# Shaping an antibody interface against a DUF1652 protein

A tryptophan on a strand, just past a loop bearing a histidine and an aspartate, marks this site on the target, a DUF1652 domain-containing protein. The binder is an antibody Fv with a heavy chain (HC) and a light chain (LC). All structures and outcomes here are computed predictions, not measurements.

Target sequence: MNAQPRTDAWAANNAHSTVHYRLQAEAEPDSLCRVLNLFALQFLTPHSVQVSQQHDWLDIEVGIGGLSWHRAEVIAQKLRNLVCVGEVSLTNLQRVELAVV

Starting design: VH: EVQLVQSGAEVKKPGESLKISCKGSGYDFKKSIIGWVRQMPGKGLEWMGMITVTKGKVYYSEKFKVQVTISADKSISTAYLQWSSLKASDTAMYYCARVSIIQSPALAYWGQGTLVTVSS VL: DIVMTQTPLSLSVTPGQPASISCRSSQSLLASNGHNYLHWYLQKPGQSPQLLIYEGSNRFSGVPDRFSGSGSGTDFTLKISRVEAEDVGVYYCMQTIKDPYTFGQGTKVEIK

In silico complex, binder last:
């Protein structure tokens, strides 16, 4: 019997959250790929990706669900450590579960 | 704490050169964008241009493109605004400001200003 | 160049009363990403400008909640719900959607 087999608090605390990353990157040919690769290495599939360019930087927005806030902050710090990435902001887009039908 | 500290006021004669500075601290200056804004006495704010510090690339407003040089030195976290030959019409307050990604490319943090007076 | 027009250019307000400043642009400031590239600054007497509102409606860190921004596209408004003595100064809107970046002419707010 396996009533509580995984008590990973960070996973349980954020299983229903959507996280929104917004970041500024240098407009280099590989910048977007480097950003998205960090999510891929974490086995995360973005719900949405939006990119716009002004001058020599990209405004990159990534929506991702199914991760804890702690894990989201760790990924944000990894993004900030990329040479091509400047500031990274992180917001928690709270979602109300739909009523069970 | 993010801070931008500018060099002190300058009194110059027409035809002289000048280089004023803006030193950043409390953040990663090498990955920042620094803008320059002019305010002539009793007037509003005018955008002059900005520098992407990582690459040293400068985006000038066309009005100022031939009148000033914008540069930066990553090793000392400092941006510069420079004239090769000042005119009396260059008399103004000059601000540097850091662009923040939250308001990209908004001017989130400002230096205290450098007053430049050009008179004979 | 995108022309930014502020109204009124001067405003005299009784303390505790609301104030409203309009900013109109000659072109839309709404980008394809859904953000409005319009920002509001306050320059208090003898001080550097300070950011109040970015991207039309977001309060910058440390800005009191009596300041709010609204609008989209070409028409934007800054509201102060209850003007205080420290709110005196010149308010500027700024667009950053297109080079060269441009400011409005400023709105001077005074206490009556």
């Amino acid at each position: 019997m396996n009533a509580q087999p995984r008590t990973d608090a960070w996973a349980a605390n954020n299983a229903h959250s959507t996280v929104h990353y917004r970041l500024q990157a240098e407009a280099e040919p590989d910048s977007l790929c480097r950003v998205l690769n960090l999510f891929a290495l974490q086995f995360l599939t973005p719900h949405s990706v939006q990119v716009s360019q002004q001058h020599d930087w990209l405004d990159i927005e990534v929506g991702i669900g199914g991760l804890s806030w702690h894990r989201a902050e760790v990924i944000a710090q990894k993004l900030r450590n990329l040479v091509c990435v400047g500031e990274v902001s992180l917001t928690n887009l709270q979602r109300v579960e739909l009523a069970v039908v | 704490e993010v801070q931008l500290v500018q060099s002190g006021a300058e009194v110059k004669k027409p035809g002289e050169s000048l280089k004023i500075s803006c030193k950043g601290s409390g953040y990663d200056f090498k990955k920042s964008i620094i803008g320059w804004v002019r305010q002539m006495p009793g007037k509003g704010l005018e955008w002059m241009g900005m520098i992407t510090v990582t690459k040293g690339k400068v985006y000038y407003s066309e009005k100022f493109k031939v009148q000033v040089t914008i540069s930066a030195d990553k090793s000392i976290s400092t941006a510069y605004l420079q004239w090769s030959s000042l005119k009396a019409s260059d008399t103004a307050m000059y601000y540097c400001a850091r662009v923040s990604i939250i308001q990209s490319p908004a001017l989130a943090y400002w230096g205290q200003g450098t007053l430049v007076t050009v008179s004979s | 160049d995108i022309v930014m027009t502020q109204t009124p250019l001067s405003l005299s307000v009784t303390p505790g009363q609301p104030a409203s400043i309009s900013c109109r642009s000659s072109q839309s400031l709404l980008a394809s990403n859904g953000h409005n590239y319009l920002h509001w600054y306050l320059q208090k007497p003898g001080q550097s400008p300070q950011l109040l509102i970015y991207e039309g409606s977001n309060r910058f860190s440390g800005v009191p909640d009596r300041f709010s921004g609204s609008g989209s596209g070409t028409d934007f408004t800054l509201k102060i719900s209850r003007v205080e003595a420290e709110d005196v100064g010149v308010y500027y809107c700024m667009q950053t959607i297109k080079d060269p970046y441009t400011f409005g002419q400023g709105t001077k707010v005074e206490i009556k």

Numbering runs sequentially along each chain, not by an antibody scheme. Binder residues carry HC or LC, and unprefixed residues are the target's. Each mutant is made from, and compared with, the parent sequence, meaning the best design so far.

## The strand face and its acidic border

Q: How does a mutant fare with K to R at HC position 55, I to F at HC position 101 and I to L at LC position 97?

A: It ranks far lower. HC R55 keeps the salt bridge to E28 and adds one to E26, but HC F101 gives up the isoleucine's packing against Q24, and LC D99 loses its hydrogen bond to H55. LC 97 only grazes Q54 either way. No single swap can be blamed.

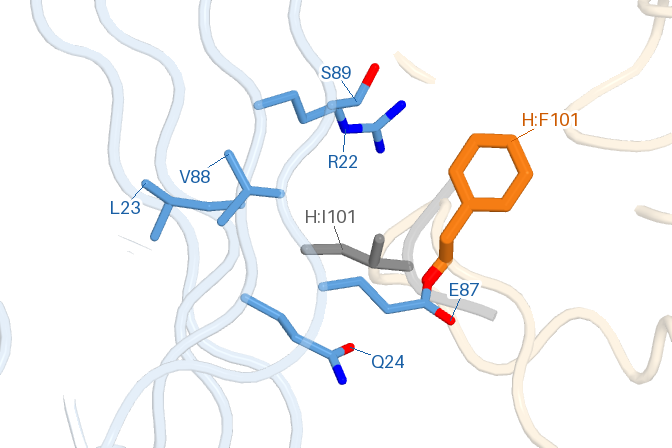
I to F at HC position 101, old side chain gray and new orange, with target residues including R22, Q24 and E87 in blue. Here and below, any dashes link polar atoms that lie close in one sampled model; the discussion ignores those that don't recur across predictions.

Q: What about T to K at HC position 52 with N to S at LC position 33?

A: This pair ranks lower. HC K52 trades a hydrogen bond to D56 for salt bridges with E26 and D56. LC S33 bonds to Q50 through backbone, losing the asparagine's packing there and its bond to S52. New charge pairs evidently guarantee nothing.

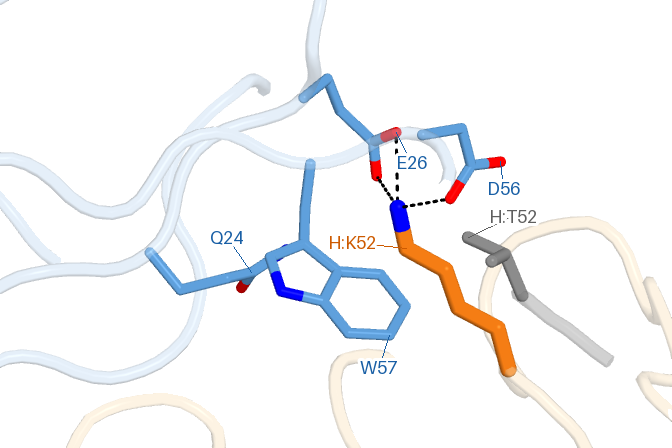
T to K at HC position 52, beside target E26, D56 and W57.

Q: Suppose I to F at HC position 101 comes with E to N at LC position 55. What follows?

A: The mutant ranks lower. This time the phenylalanine lies against Q24, W57 and D59, but neutral LC N55 cannot keep the salt bridge to R22. Either the lost charge or the added bulk may be responsible.

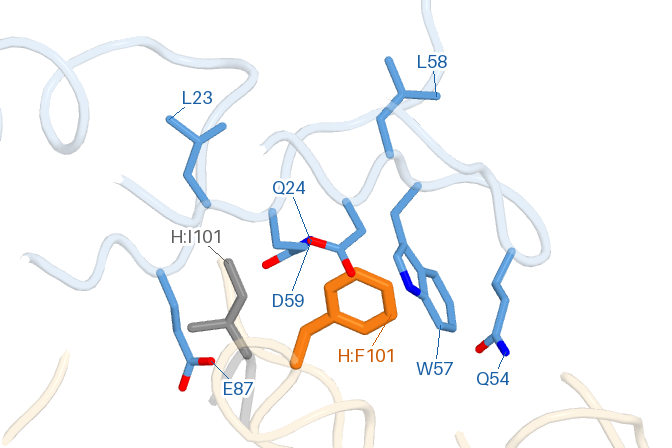
I to F at HC position 101, with target Q24, W57, D59 and E87.

## Around Q54, H55 and D56

Q: What comes of K to T at HC position 57 and T to S at LC position 96?

A: The result ranks higher and becomes the parent sequence. HC T57 hydrogen-bonds to D56, which the lysine hardly reaches, while LC S96 loses a backbone bond to Q54. A short hydroxyl side chain plausibly meets the aspartate more steadily than a flexible lysine, though neither swap is isolated.

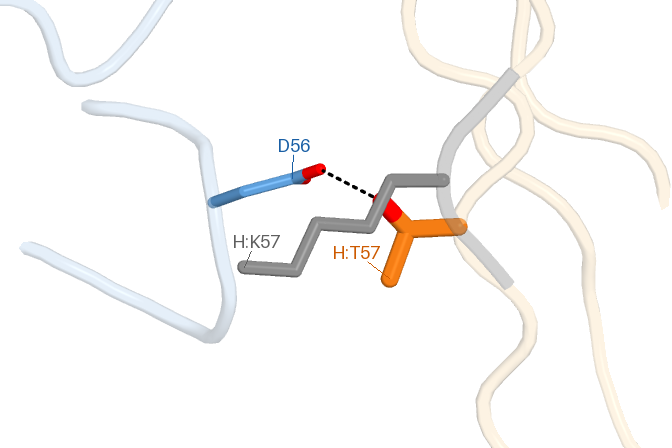
K to T at HC position 57, beside target D56.

Q: How do E to D at LC position 55 and S to K at LC position 96 compare?

A: They rank far lower. LC D55 still pairs with R22, and LC 96 still only brushes Q54. Elsewhere, packing on D56 and Q54 is lost, along with the bond from LC D99 to H55. The long lysine may unsettle its neighbours.

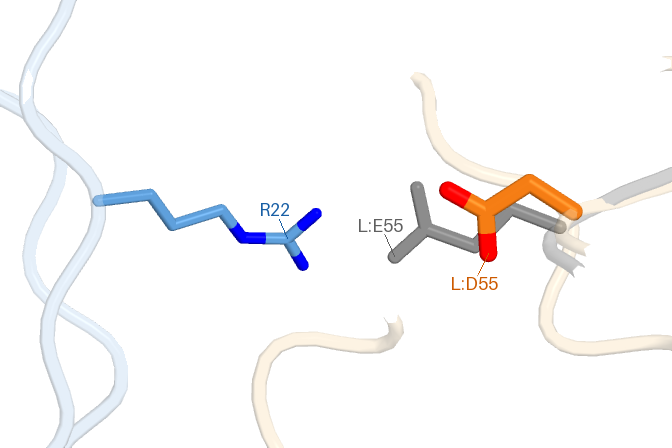
E to D at LC position 55, beside target R22.

Q: What does Y to H at HC position 59 do alone?

A: It ranks lower. Tyrosine rests against H55 and D56 and hydrogen-bonds to the D56 backbone, whereas histidine keeps only H55. The smaller ring seems too short to span both.

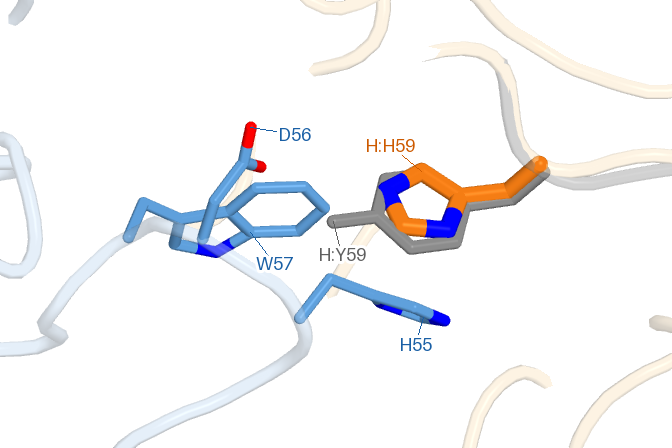
Y to H at HC position 59, with target H55, D56 and W57.

Q: Where do D to N at HC position 28, T to S at HC position 54 and I to L at LC position 97 leave the design?

A: It ranks higher, and all three swaps carry forward. LC L97 gains a backbone hydrogen bond to Q54, and HC S104 now bonds to R22. HC 28 stays off the target and HC 54 still skims E26. Credit is uncertain, since the same leucine also appears in the first mutant.

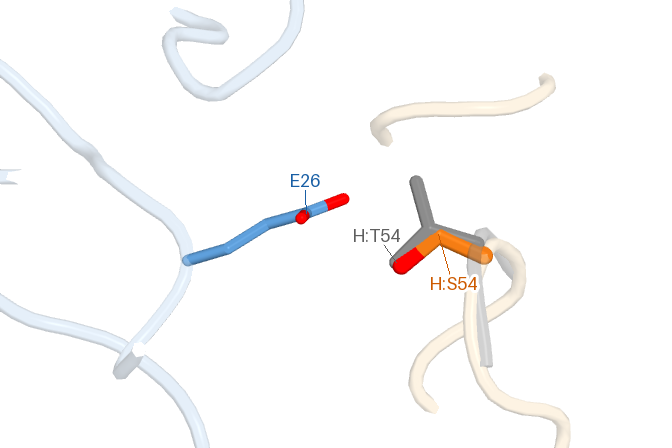
T to S at HC position 54, near target E26.

Q: And S to N at LC position 96?

A: That ranks lower. The backbone bond to Q54, present again in this parent sequence, survives. However, HC K31 loses its backbone bond to Q24 and HC R98 its packing on E87, suggesting that the larger side chain acts indirectly.

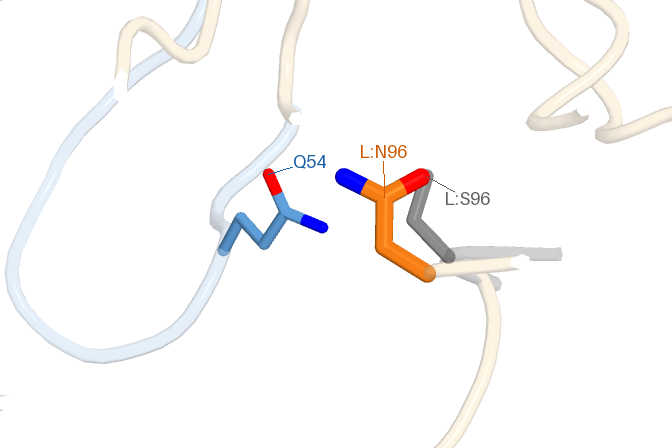
S to N at LC position 96, beside target Q54.

## W57 and its neighbours

Q: What happens with I to W at HC position 101?

A: The mutant ranks far lower. Tryptophan keeps Q24 and W57 but leans on E87 instead of D59. Neighbouring HC I102 loses its packing against R22 and L23, and HC K31 its backbone bond to Q24. The large ring probably shifts the loop on the strand face.

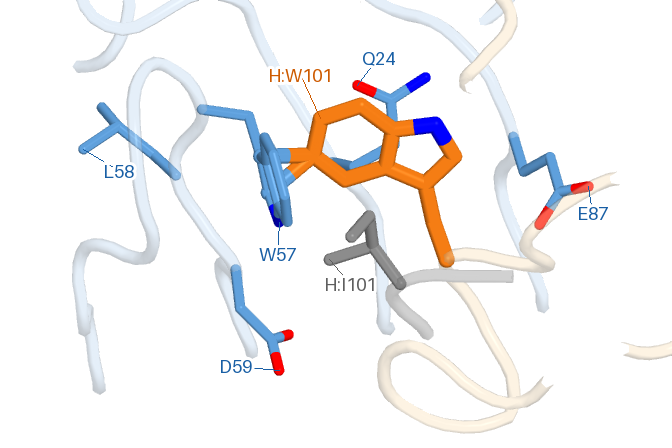
I to W at HC position 101, among target Q24, W57, D59 and E87.

Q: How about N to D at HC position 28 with I to V at HC position 33?

A: The ranking is about level, and the parent sequence stays. HC 28 has no lasting contact in either form, and valine meets W57 as isoleucine does. Either branched hydrophobic residue appears to serve.

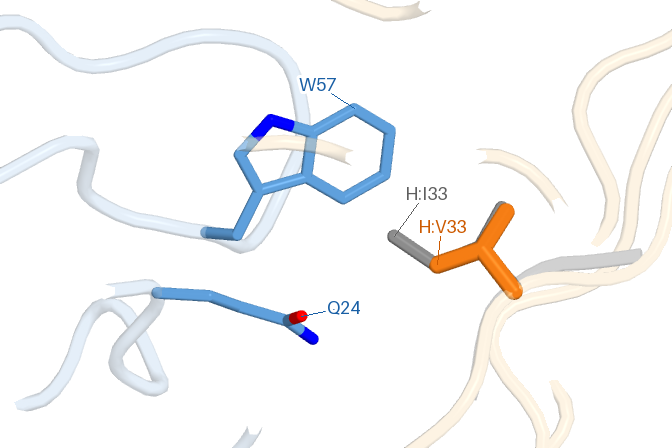
I to V at HC position 33, with target Q24 and W57.

Q: What is the effect of D to G at LC position 99?

A: This swap ranks far lower. Glycine has no side chain to hydrogen-bond with H55, and HC contacts to D56, E87 and R22 also disappear. The aspartate may be an anchor, and glycine's flexibility could add to the cost.

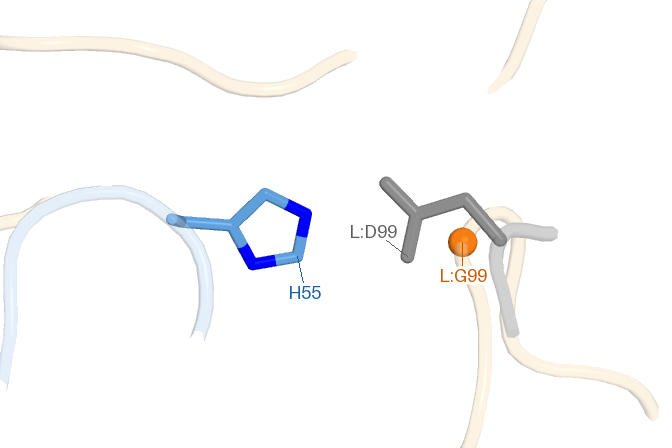
D to G at LC position 99, beside target H55.

Q: What results from I to L at HC position 101, S to M at HC position 104 and Y to H at LC position 101?

A: Together they rank far lower. Leucine holds W57 but loses Q24 and D59, methionine lacks the hydroxyl for bonding to R22, and LC H101 gives up the tyrosine's faint contacts. Any of these losses could contribute.

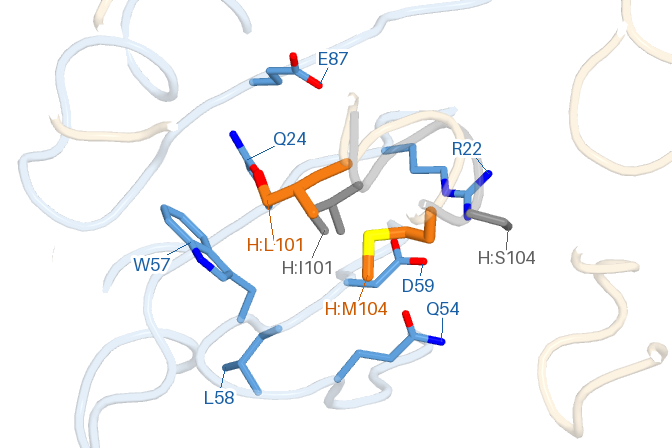
I to L at HC position 101 and S to M at HC position 104, with target R22, Q24, W57 and D59.

## The rim and the H55 loop

Q: Does A to S at LC position 31 change anything?

A: It ranks about the same and is not kept. Neither residue holds a target contact, so the added hydroxyl apparently finds no partner there.

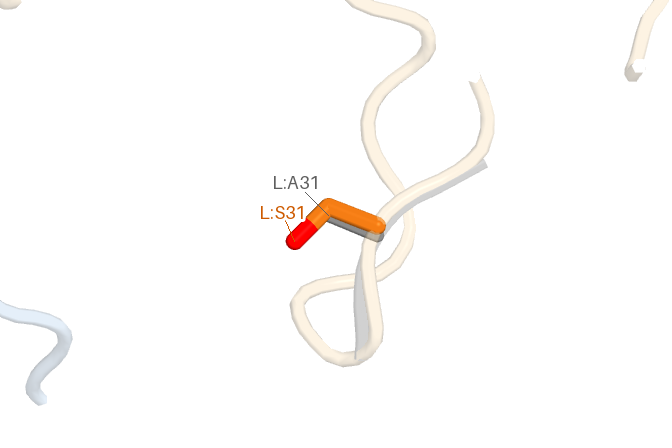
A to S at LC position 31, with no target residue close enough to draw.

Q: How does the design take S to I at HC position 54, Y to R at HC position 59 and S to H at LC position 96?

A: It ranks far lower. The antibody cannot be placed reliably on the target, so no new contacts can be read. Replacing the tyrosine at H55 and D56 and enlarging the serine near Q54 both echo earlier unfavorable swaps.

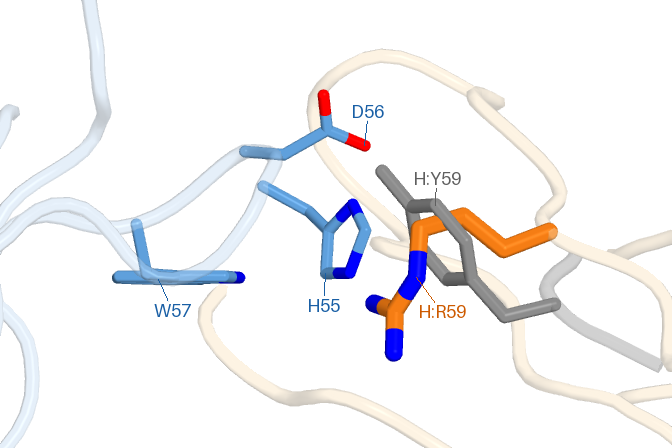
Y to R at HC position 59, with target H55, D56 and W57.

Q: What of M to T at HC position 50 with Y to N at HC position 59?

A: This mutant ranks lower. Threonine loses the methionine's packing against H55 and W57. Asparagine touches and hydrogen-bonds to H55 but, like histidine before it, misses D56. Shorter side chains seem to cover this loop less well.

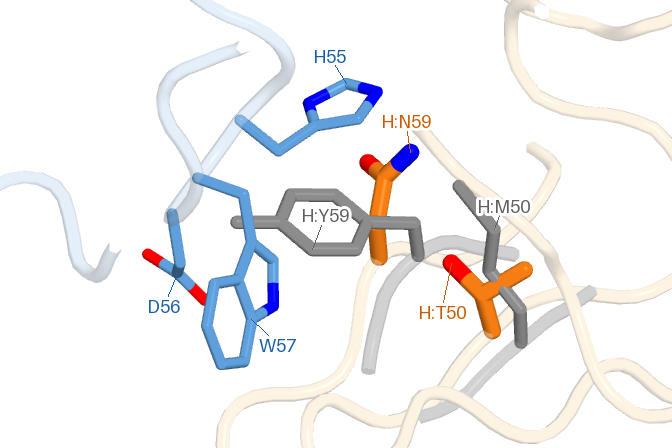
Y to N at HC position 59 and M to T at HC position 50, with target H55, D56 and W57.

## The strands around R22 and E87

Q: What follows from I to L at HC position 101, I to D at HC position 102 and S to E at HC position 104?

A: The design ranks far lower, with no dependable model of the complex. In the parent sequence, HC I101 covers Q24, W57 and D59, HC I102 lies across R22, L23, E87 and S89, and HC S104 bonds to R22. Acids here may sacrifice nonpolar packing and repel E87.

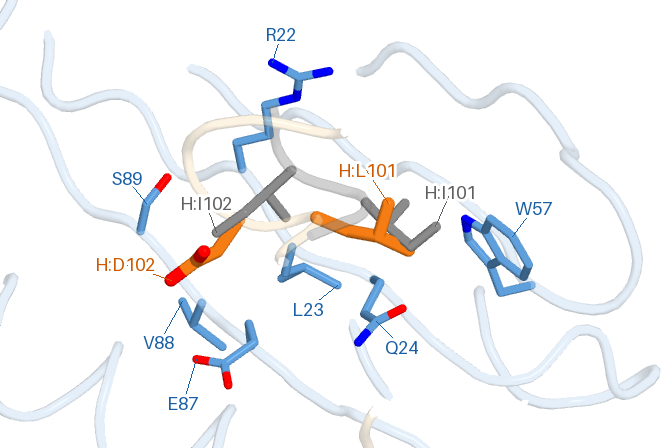
I to D at HC position 102 and I to L at HC position 101, with target R22, L23, W57, E87 and S89.

Q: How does P to S at HC position 105 fare?

A: It ranks higher and becomes the parent sequence. The contacts do not explain why: proline grazes Q54 and W57, serine holds no contact, and some interactions with W57, D56 and E87 lapse. Releasing proline's backbone constraint may let the loop settle more comfortably.

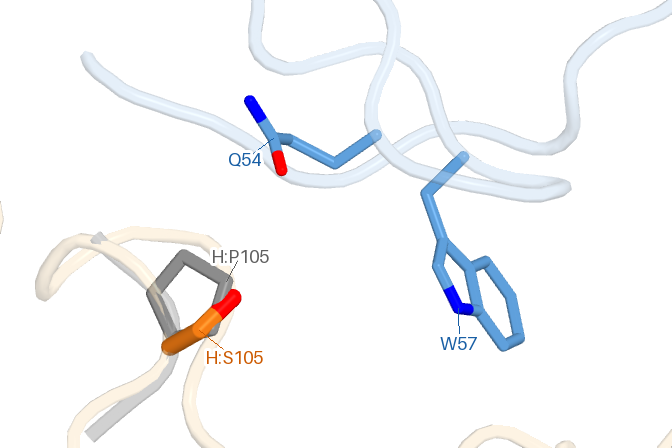
P to S at HC position 105, near target Q54 and W57.

Q: What about K to Y at HC position 31, M to T at HC position 50 and S to N at LC position 32?

A: The ranking is essentially unchanged, so the parent sequence stands. Tyrosine trades the lysine's bonds to the L82 and V85 backbone for one to V83, and adds packing on W57 and V83. HC T50 scarcely reaches H55, and LC N32 loses a glancing contact with Q50. Gains and losses may cancel.

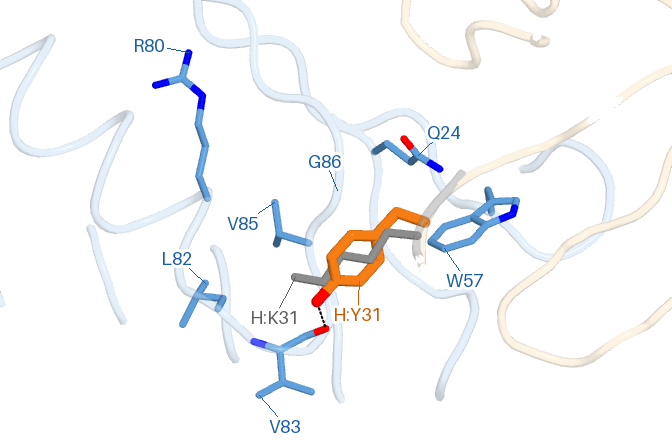
K to Y at HC position 31, with target W57, L82, V83 and V85.

## The whole interface

The best design carries HC N28, S54, T57 and S105 with LC S96 and L97. It ranks far higher than the start, and its interface is predicted with confidence.

Final design: VH: EVQLVQSGAEVKKPGESLKISCKGSGYNFKKSIIGWVRQMPGKGLEWMGMITVSKGTVYYSEKFKVQVTISADKSISTAYLQWSSLKASDTAMYYCARVSIIQSSALAYWGQGTLVTVSS VL: DIVMTQTPLSLSVTPGQPASISCRSSQSLLASNGHNYLHWYLQKPGQSPQLLIYEGSNRFSGVPDRFSGSGSGTDFTLKISRVEAEDVGVYYCMQSLKDPYTFGQGTKVEIK

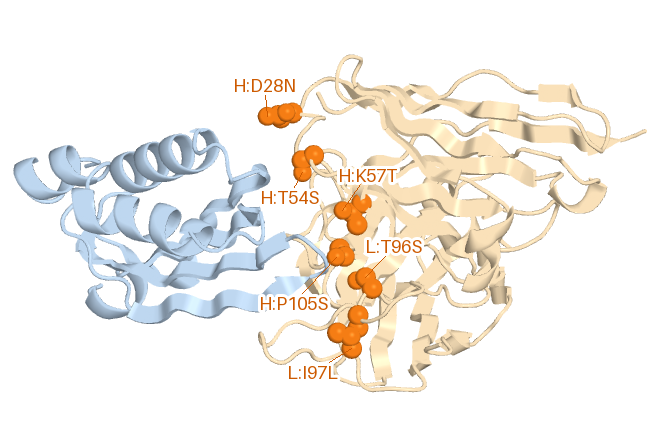
The final complex, target pale blue and binder pale orange, with side chains that differ from the start as orange spheres.

On the strand face, the predictions favor isoleucine at HC 101 against Q24, W57 and D59, with HC I102 spanning R22 to Q24 and E87 to S89. A small branched residue at HC 33 completes the cover of W57.

At the H55 and D56 loop, they favor aspartate at LC 99 and tyrosine at HC 59, each supported by a single swap, alongside hydrogen-bonding threonines at HC 52 and 57. The best model also keeps complementary charges: HC K55 with E28, HC R98 with E87, and LC E55 with R22. Serine is preferred at HC 105 and appears to suit LC 96.

The predictions disfavor aromatics at HC 101, and probably leucine too, as well as shorter residues at HC 59, bulk at LC 96 and glycine at LC 99. Throughout, an added contact has to be weighed against what the rest of the interface loses.